Scientist: The surface this antibody Fv covers is a patch of helices, strand edges and loops, drawn largely from the two ends of archaeal large ribosomal subunit protein eL30.

The target sequence is: MDIGRELKIAINTGKVYFGVSQAKKAVRKGEAKLVIVAKNCPEKISGARVYEYPGTNVELGTVCGKPFPISAVTIVNEGESKILRLGE

The starting Fv is: VH: QVQLVQSGAEVKKPGASVKVSCKASGYTLTSYVTHWVRQAPGQGLEWMGYIGSDDSLAKYHQNFKDRVTMTRDTSISTAYMELSRLRSDDTAVYYCARRQDPYSSSGGLAYWGQGTTVTVSS VL: DIVMSQSPSSLSASVGDRVTITCKSSQSLLSKKLGRNDLAWYQQKPGKSPKLLIYWANKLESGVPDRFSGSGSGTDFTLTISSLQPEDFATYYCQQDYDGITFGQGTKLEIK

Computed backbone of the complex, before any changes:
């Protein structure tokens, strides 16, 4: 799976949040289908399915097509992406 | 009210190129990938690829990778499929298609253009 | 590519008959993490675009009559028409969406 392609499709065609604070909020509301965390994510996220991205928050931000570091990406709706099959 | 309206029939000679258009209405084109599927006379359906929100999100089936380019013009809500170095076995009806609404479900190609007949003959 | 094989290639039936069409994939279409099969069924009449009937193997698309149903998991899938109507004479295709997209070769359903 090309993670960067699938993340960009999810961002453009689905519903995705960035950041640890937004991830925790989405998990609490029961709307987080998947949380992708950077290797250097400062906090442990529990209560939803978690996948560890094999890179830093700078690298995860880059694969999301963003100019800033991202420690957590929350998939609320995958849209047209296959991102929810990550880790299969 | 979702509609996909395709350009008209084309007759081409071997070696030429064809560019089929697919005008979307009733939705924002870049919020969905646009799939392209063709059907040769009396044959089944063959997926060619898709174009996403930009050209870097295009994916082409291996059989077409070297000859197909999929693009879009968001200012006129239109997707394009261009097939080059045409052969007689490229004679087919070419369809654009979109998946179901992502918020209700996604899992099938729910909206199809009317099809564009491309005939390649010497 | 994941190869999709339909059976039969064609069949003849009468209005009111129960019709079953099968589809086999060369590998499993089951996403274990999502608990769903990426398999769809389409109906196509001559000169018309395909029409989506069933998605995720067993979910009925909006506006499709409930005489259509889908079943199966993994590699073996079935489309059933419980009581055939005159408008159901068409060609039917299965389609996988697990890895790329491929279609079965089609099953032509003709009036007897």
């Amino acid at each position: 799976m090309d993670i960067g392609r699938e993340l960009k499709i999810a961002i453009n065609t689905g519903k995705v949040y960035f950041g640890v604070s937004q991830a925790k909020k989405a998990v609490r509301k029961g709307e987080a289908k998947l949380v992708i965390v950077a290797k250097n994510c400062p906090e442990k996220i529990s209560g939803a399915r978690v996948y560890e991205y094999p890179g830093t928050n700078v690298e995860l931000g880059t694969v999301c097509g963003k100019p800033f570091p991202i420690s957590a990406v929350t998939i609320v709706n995958e849209g047209e992406s296959k991102i929810l099959r990550l880790g299969e | 009210q979702v509609q996909l309206v395709q350009s008209g029939a084309e007759v081409k000679k071997p070696g030429a190129s064809v560019k089929v258009s697919c005008k979307a209405s009733g939705y924002t084109l870049t919020s969905y990938v646009t799939h392209w599927v063709r059907q040769a006379p009396g044959q089944g359906l063959e997926w060619m690829g898709y174009i996403g929100s930009d050209d870097s999100l295009a994916k082409y089936h291996q059989n077409f990778k070297d000859r197909v380019t999929m693009t879009r013009d968001t200012s006129i809500s239109t997707a394009y499929m261009e097939l080059s170095r045409l052969r007689s076995d490229d004679t087919a009806v070419y369809y654009c298609a979109r998946r179901q609404d992502p918020y209700s479900s996604s899992g099938g190609l729910a909206y199809w253009g009317q099809g564009t007949t491309v005939t390649v003959s010497s | 590519d994941i190869v999709m094989s339909q059976s039969p290639s064609s069949l003849s039936a009468s209005v009111g008959d129960r019709v079953t069409i099968t589809c086999k994939s060369s590998q499993s279409l089951l996403s274990k993490k999502l608990g769903r099969n990426d398999l769809a069924w389409y109906q196509q009449k001559p000169g018309k675009s395909p029409k989506l009937l069933i998605y995720w193997a067993n979910k009925l698309e909006s506006g499709v009559p409930d005489r259509f149903s889908g079943s199966g998991s993994g590699t073996d899938f079935t489309l059933t028409i419980s009581s055939l109507q005159p408008e159901d004479f068409a060609t039917y295709y299965c389609q996988q969406d697990y890895d790329g997209i491929t279609f079965g070769q089609g099953t032509k359903l003709e009036i007897k």

How do they meet?

Colleague: Every structure and binding outcome here comes from computation, with nothing measured. Numbering is sequential along each chain, not an antibody scheme. Heavy Leu57 and Ser53 rest on target Lys8 and Asn12, respectively. Heavy Arg99 forms a salt bridge with target Glu80, and light Arg36 with target Glu78. Light Leu34 and Tyr98 lie against target Leu84 and Arg85.

Scientist: Take that as the baseline, to be replaced whenever a candidate outranks it. What does heavy Leu57Glu/Pro102Leu do?

Colleague: It ranks about the same, so the baseline stays. Heavy 57 trades its contact with target Lys8 for packing and a backbone hydrogen bond at Asn12. Heavy Leu102 keeps the backbone hydrogen bond to target Asn77 and adds packing there. The whole pose shifts, making new contacts elsewhere without a net advantage.

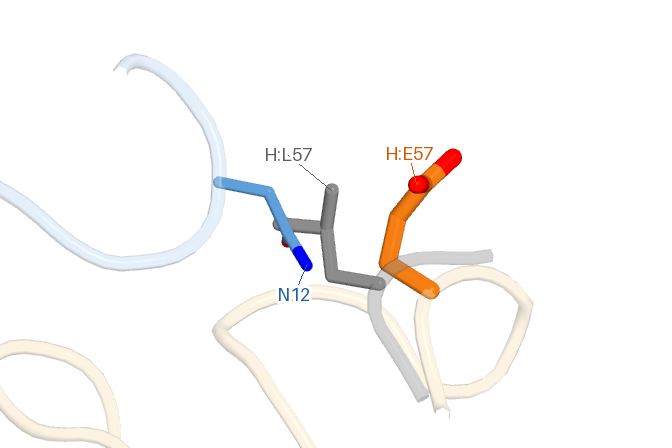
Heavy Leu57Glu near target Asn12, with the old binder laid onto the new pose, the old side chain gray, the new one orange and target residues blue. Here and below, any dashes link polar atoms that lie close in one sampled model; only those that persist from model to model count as bonds in the text.

Scientist: And heavy Leu57Glu/light Ser31Asn?

Colleague: Predicted binding is far weaker. The leucine rests on target Lys8 and the serine just grazes target Arg85 and Glu88, but this candidate has no reliable pose for comparison. Since heavy Glu57 is tolerated in the previous pairing, the loss cannot simply be assigned to it.

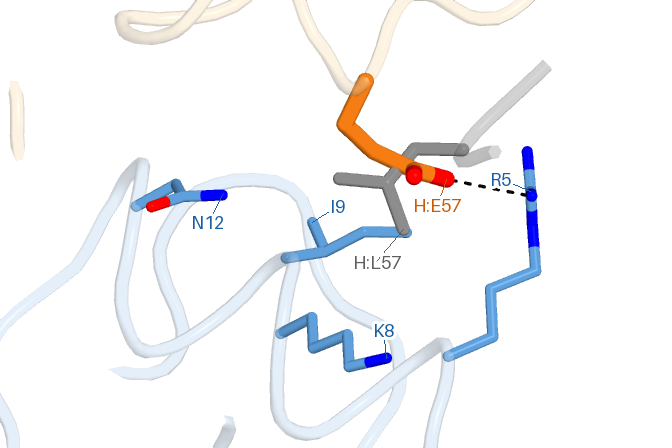
Heavy Leu57Glu with target Arg5, Lys8, Ile9 and Asn12.

Scientist: What about light Lys32Ser?

Colleague: The ranking is essentially unchanged, and the substitution is not kept. Either residue only brushes target Glu88, which suggests that the positive charge at this CDR-L1 position contributes little.

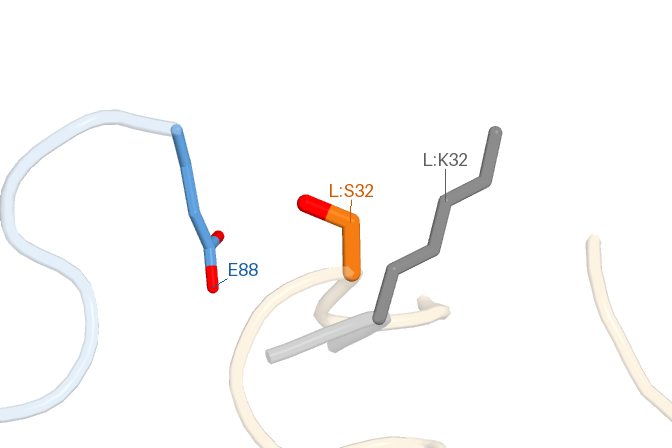
Light Lys32Ser beside target Glu88.

Scientist: Next door, how does light Ser31Phe fare?

Colleague: It ranks lower. The serine sits at the fringe of target Arg85 and Glu88. A large ring may be awkward there in this baseline, but the modelled complex is too uncertain to show a cause.

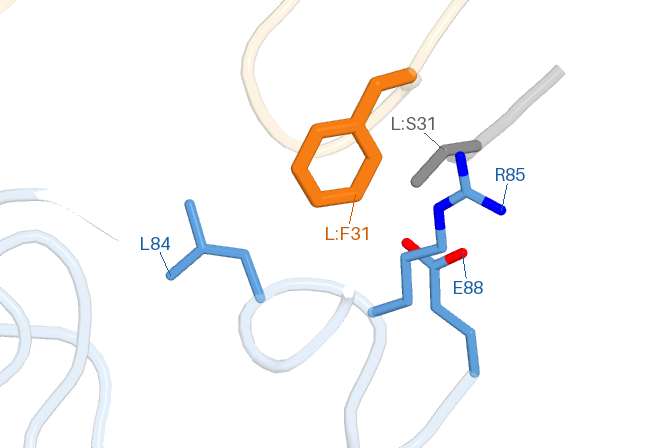
Light Ser31Phe with target Leu84, Arg85 and Glu88.

Scientist: What happens with light Leu34Gln/Asp38Asn?

Colleague: The pair is predicted to impair binding. Light Leu34 makes a hydrophobic contact with target Leu84, while light Asp38 has no consistent partner. Polar glutamine may be a poorer match for that leucine, though the new pose is unreliable and the two effects cannot be separated.

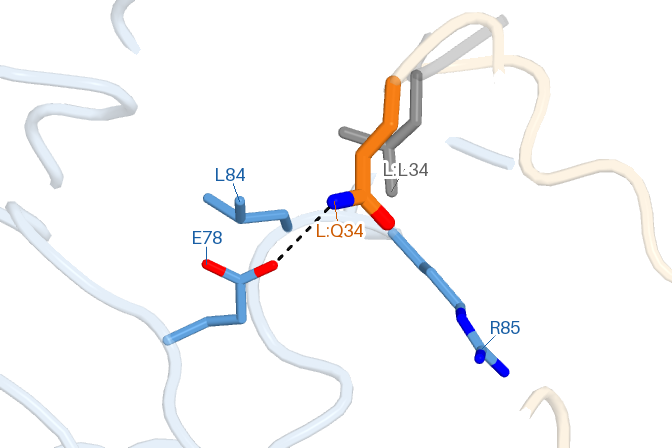
Light Leu34Gln with target Glu78, Leu84 and Arg85.

Scientist: And heavy Leu57Phe?

Colleague: Predicted binding is far stronger, and this becomes the baseline. Where leucine reaches only target Lys8, phenylalanine lies across Lys8, Ile9, Asn12 and Thr13. A broad, flat ring probably covers these neighboring helix turns more fully. Elsewhere in CDR-H2, Tyr50 gains contact with target Thr13, and heavy Ser53 now bonds to the backbone of target Asn12 in place of its earlier contacts there. Heavy Pro102 loses its backbone hydrogen bond to target Asn77.

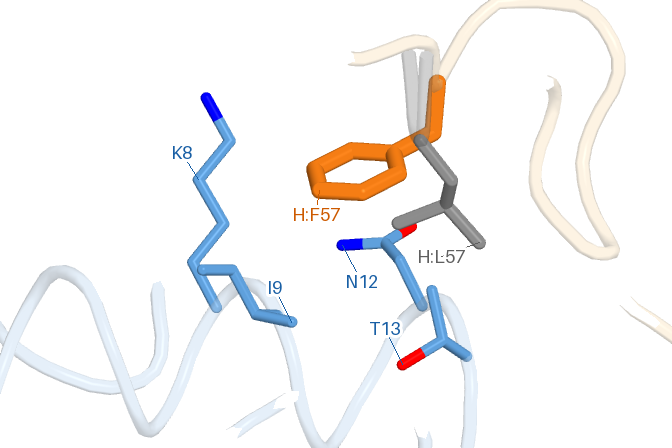
Heavy Leu57Phe with target Lys8, Ile9, Asn12 and Thr13, the old binder superimposed on the new pose.

Scientist: What does light Arg36Asn do on that baseline?

Colleague: The predicted effect is negative. Arginine forms a salt bridge with target Glu78, whereas the shorter, neutral asparagine holds no steady contact. A salt bridge appears between light Asp38 and target Arg85, but apparently does not make up the loss.

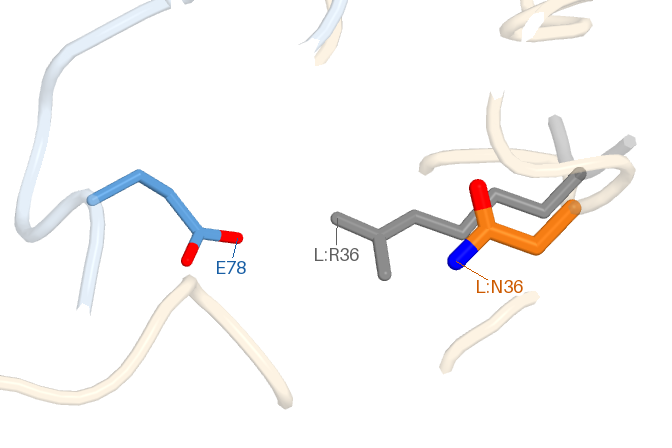
Light Arg36Asn and target Glu78.

Scientist: How about heavy Tyr103Phe/light Ser31Asp?

Colleague: It ranks far lower. Heavy Tyr103 lies against target Gly14, Lys15 and Asn77, and its backbone bonds to that of Gly79. Phenylalanine retains only the Lys15 contact. Light 31 loosens from target Arg85, and light Lys32 and Lys33 lose backbone hydrogen bonds to target Glu88. The tyrosine hydroxyl may help seat CDR-H3, but either substitution could drive the drop.

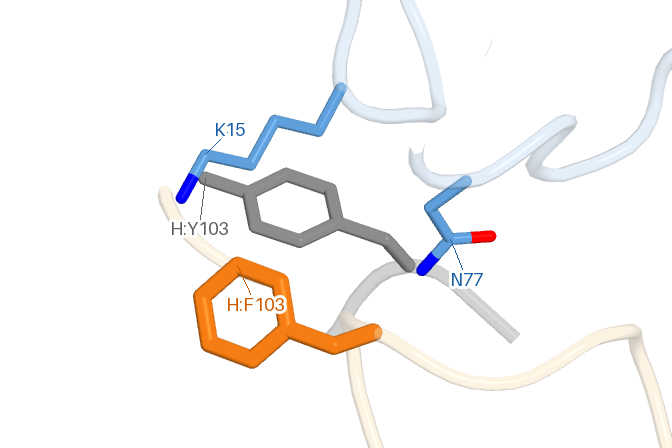
Heavy Tyr103Phe with target Lys15 and Asn77, the old binder overlaid on the new pose.

Scientist: And light Ser31Tyr/Lys33Phe?

Colleague: That candidate is strongly disfavored by the calculation. Light Tyr31 contacts target Arg85, as serine does. Light Phe33 removes a positive charge near target Arg49, but gives up the lysine's contact with Arg85 and its backbone hydrogen bond to Glu88. Those losses may outweigh any relief from repulsion, or the added bulk at light 31 may be responsible.

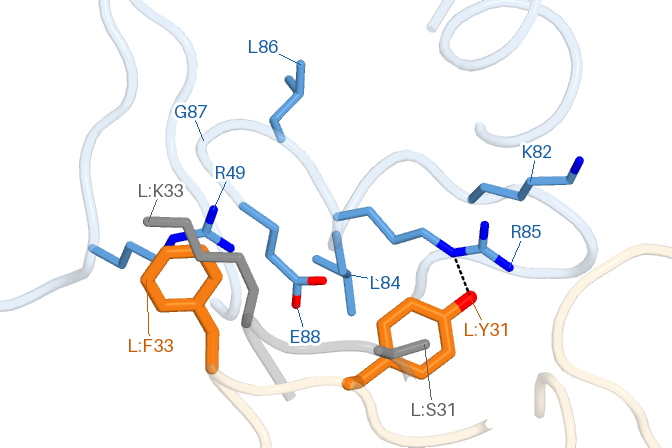
Light Ser31Tyr/Lys33Phe with target Arg49, Lys82 and Leu84 through Glu88.

Scientist: What is the result for heavy Arg99Tyr?

Colleague: Predicted binding is much weaker. Arginine lies against target Glu80 and pairs with its negative charge, which neutral tyrosine cannot do. Losing that salt bridge is the likely cause, although no dependable pose emerges to confirm it.

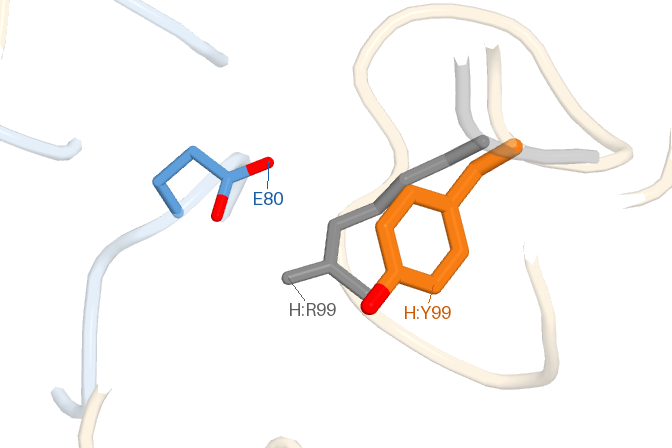
Heavy Arg99Tyr and target Glu80.

Scientist: How about heavy Ser53Arg/light Ile101Tyr?

Colleague: It ranks higher, and both substitutions enter the baseline. Heavy Arg53 keeps the backbone pairing with target Asn12, and reaches further to lie on Thr13 and hydrogen bond to the backbone of Thr13 and Gly14. Arginine plausibly suits the exposed carbonyls at a helix end. Light Tyr101 hydrogen bonds to target Glu80, where isoleucine has no lasting contact. Heavy Tyr103 also gains a backbone hydrogen bond to target Asn77. Neither substitution can take the credit alone.

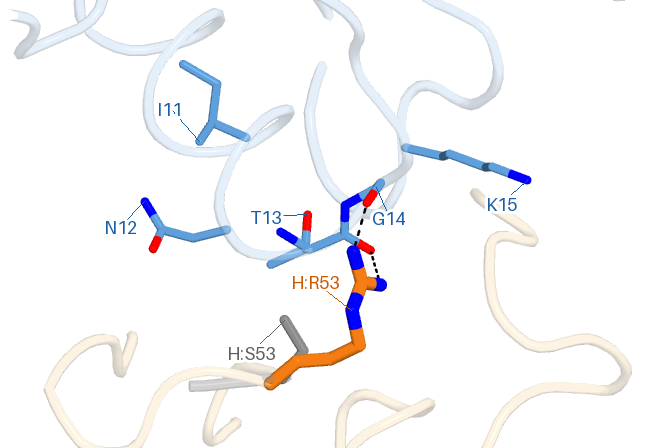
Heavy Ser53Arg with target Ile11 through Lys15.

Scientist: And heavy Asp54Met?

Colleague: It is predicted to improve binding and is carried forward. Aspartate only skims target Asn12, and methionine only skims Ile11 and Asn12, so the contacts do not explain the gain. An uncharged side chain may simply sit more comfortably at this edge.

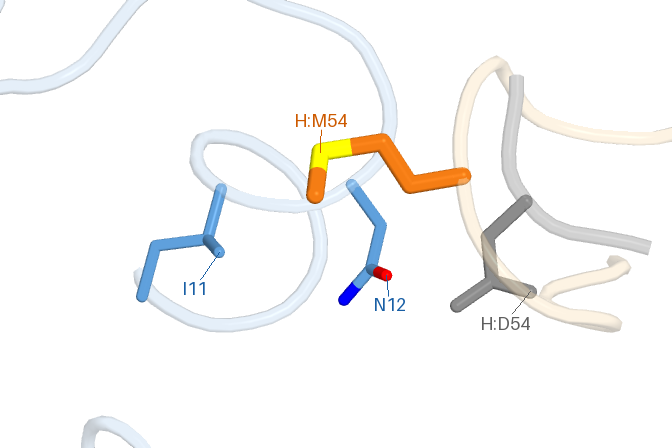
Heavy Asp54Met near target Ile11 and Asn12.

Scientist: What comes of heavy Ser105Ile/light Tyr98Leu?

Colleague: The predicted effect is neutral, so neither is kept. Heavy Ser105 hydrogen bonds to the backbone of target Gly79 and nestles against Gly79 and Glu80, whereas isoleucine contacts Asn77. Light Leu98 loses a backbone hydrogen bond to target Arg85 but touches both Lys82 and Arg85. Light Leu29 and Leu30 gain backbone hydrogen bonds to that arginine, perhaps offsetting the losses.

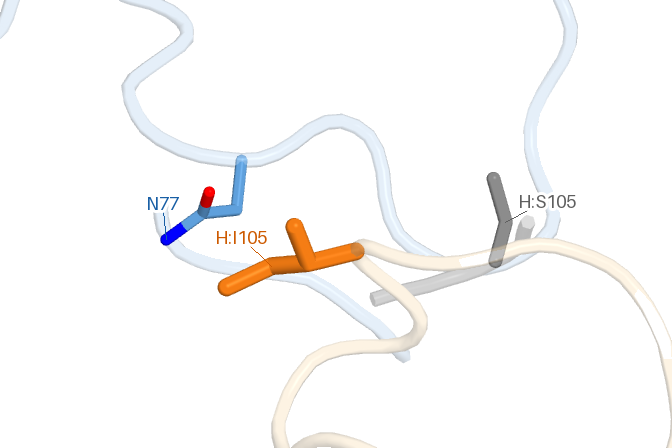
Heavy Ser105Ile near target Asn77, with the old binder laid onto the new pose.

Scientist: What about heavy Val33Gln?

Colleague: It ranks far lower. This CDR-H1 valine sits against target Thr13 and Glu80, where the two ends of the target sequence come together. A longer, polar side chain may not fit that junction, but the candidate's placement is too uncertain to tell.

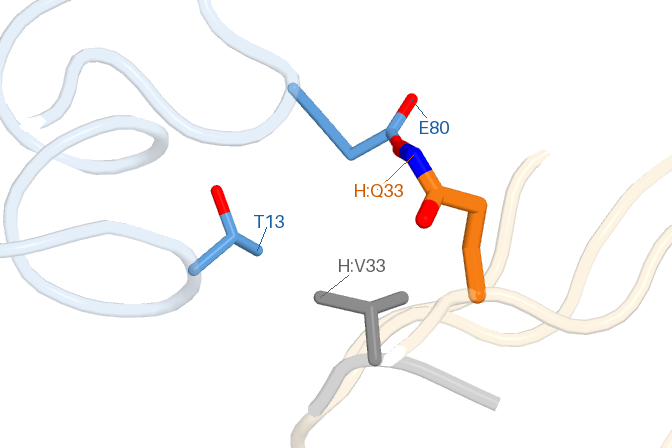
Heavy Val33Gln with target Thr13 and Glu80.

Scientist: And heavy Met54Leu/light Ser31Phe?

Colleague: It ranks about level with the baseline, which stays. Heavy Leu54 remains at the margin of target Ile11 and Asn12, like methionine. Light Phe31 turns serine's glancing contacts into packing against target Leu84, Arg85 and Glu88. However, light Leu34 loses target Leu84, and light Lys33 loses target Gly87, so the ring seems to gain at its neighbors' expense. Light Ser31Phe alone ranks lower on the starting design, suggesting that context matters.

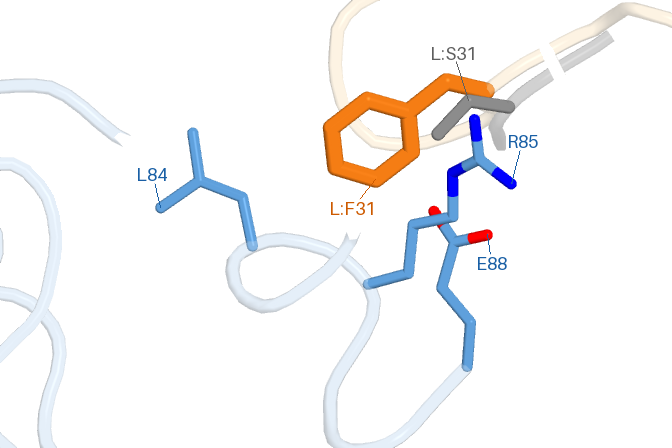
Light Ser31Phe beside target Leu84, Arg85 and Glu88.

Scientist: How does heavy His35Tyr do?

Colleague: Predicted binding is about the same, and histidine is retained. Both residues hydrogen bond to target Glu80. The tyrosine and heavy Ser104 add packing against that glutamate while heavy Val33 loses it, which looks like an even exchange.

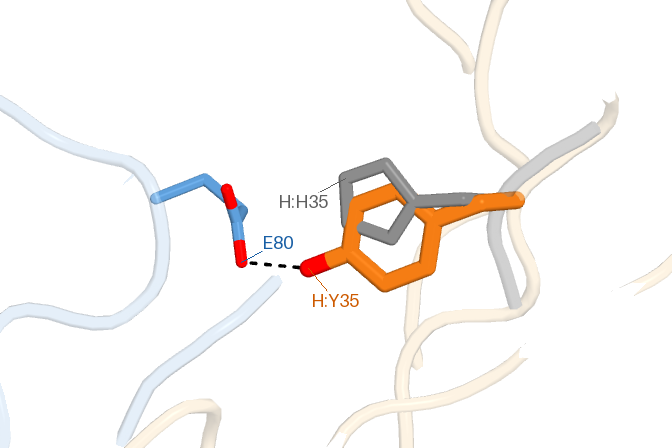
Heavy His35Tyr and target Glu80.

Scientist: What of light Lys33Trp/Tyr98Trp?

Colleague: The pair is disfavored by the calculation. Light Trp33 keeps the packing and backbone hydrogen bond at target Glu88, exchanges contact with Gly87 for Arg49, and removes the like charge near Arg49. Light Trp98 holds target Arg85 just as tyrosine does. These contacts offer no clear reason for the drop.

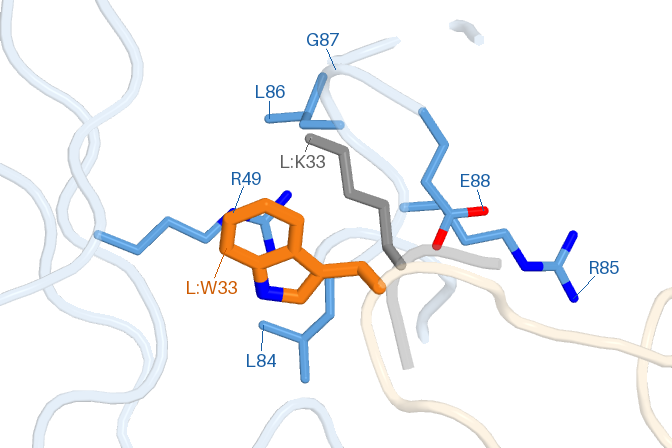
Light Lys33Trp with target Arg49 and Leu84 through Glu88.

Scientist: And light Asp99Glu?

Colleague: The ranking hardly moves, and the baseline stands. Neither acidic residue makes a persistent target contact, so lengthening this CDR-L3 side chain appears to offer nothing.

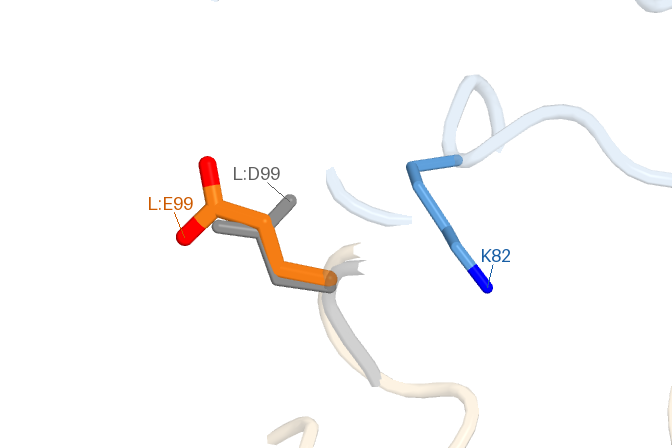
Light Asp99Glu with target Lys82.

Scientist: Which design comes out best overall?

Colleague: The one carrying heavy Ser53Arg/Asp54Met/Leu57Phe and light Ile101Tyr. It ranks far higher than the start, and its interface is predicted with confidence.

Its sequence is: VH: QVQLVQSGAEVKKPGASVKVSCKASGYTLTSYVTHWVRQAPGQGLEWMGYIGRMDSFAKYHQNFKDRVTMTRDTSISTAYMELSRLRSDDTAVYYCARRQDPYSSSGGLAYWGQGTTVTVSS VL: DIVMSQSPSSLSASVGDRVTITCKSSQSLLSKKLGRNDLAWYQQKPGKSPKLLIYWANKLESGVPDRFSGSGSGTDFTLTISSLQPEDFATYYCQQDYDGYTFGQGTKLEIK

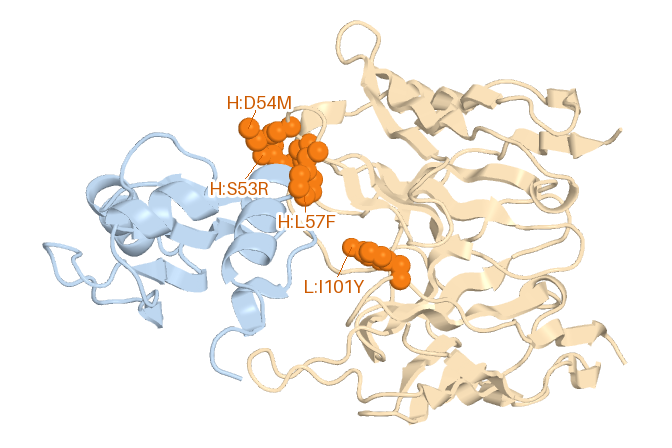
The whole final complex, with the target pale blue, the binder pale orange and side chains that differ from the start as orange spheres.

Scientist: So what does this target want from a binder?

Colleague: Along the target helix from Lys8 to Thr13, the predictions favor an aromatic ring at heavy 57, the largest gain from a single substitution. They also favor an uncharged, hydrophobic residue at heavy 54. Arginine at heavy 53, reaching the backbone at the helix end, is favored jointly with tyrosine at light 101.

Around target Glu80, they favor a positive charge at heavy 99 and a compact valine at heavy 33, with hydrogen bond donors at heavy 35 and light 101. Heavy Tyr103 spans the neighboring surface, and light Arg36 pairs with target Glu78. Toward the target's tail, light Leu34 covers target Leu84, and light Asp38 and Tyr98 hold target Arg85, though their separate contributions are untested.

The predictions argue against removing the arginines that meet target Glu78 and Glu80, or putting glutamine at heavy 33. Candidates with phenylalanine at heavy 103 or an aromatic residue at light 33 also rank lower, though always alongside another substitution, and no candidate that replaces light Ser31 ranks higher.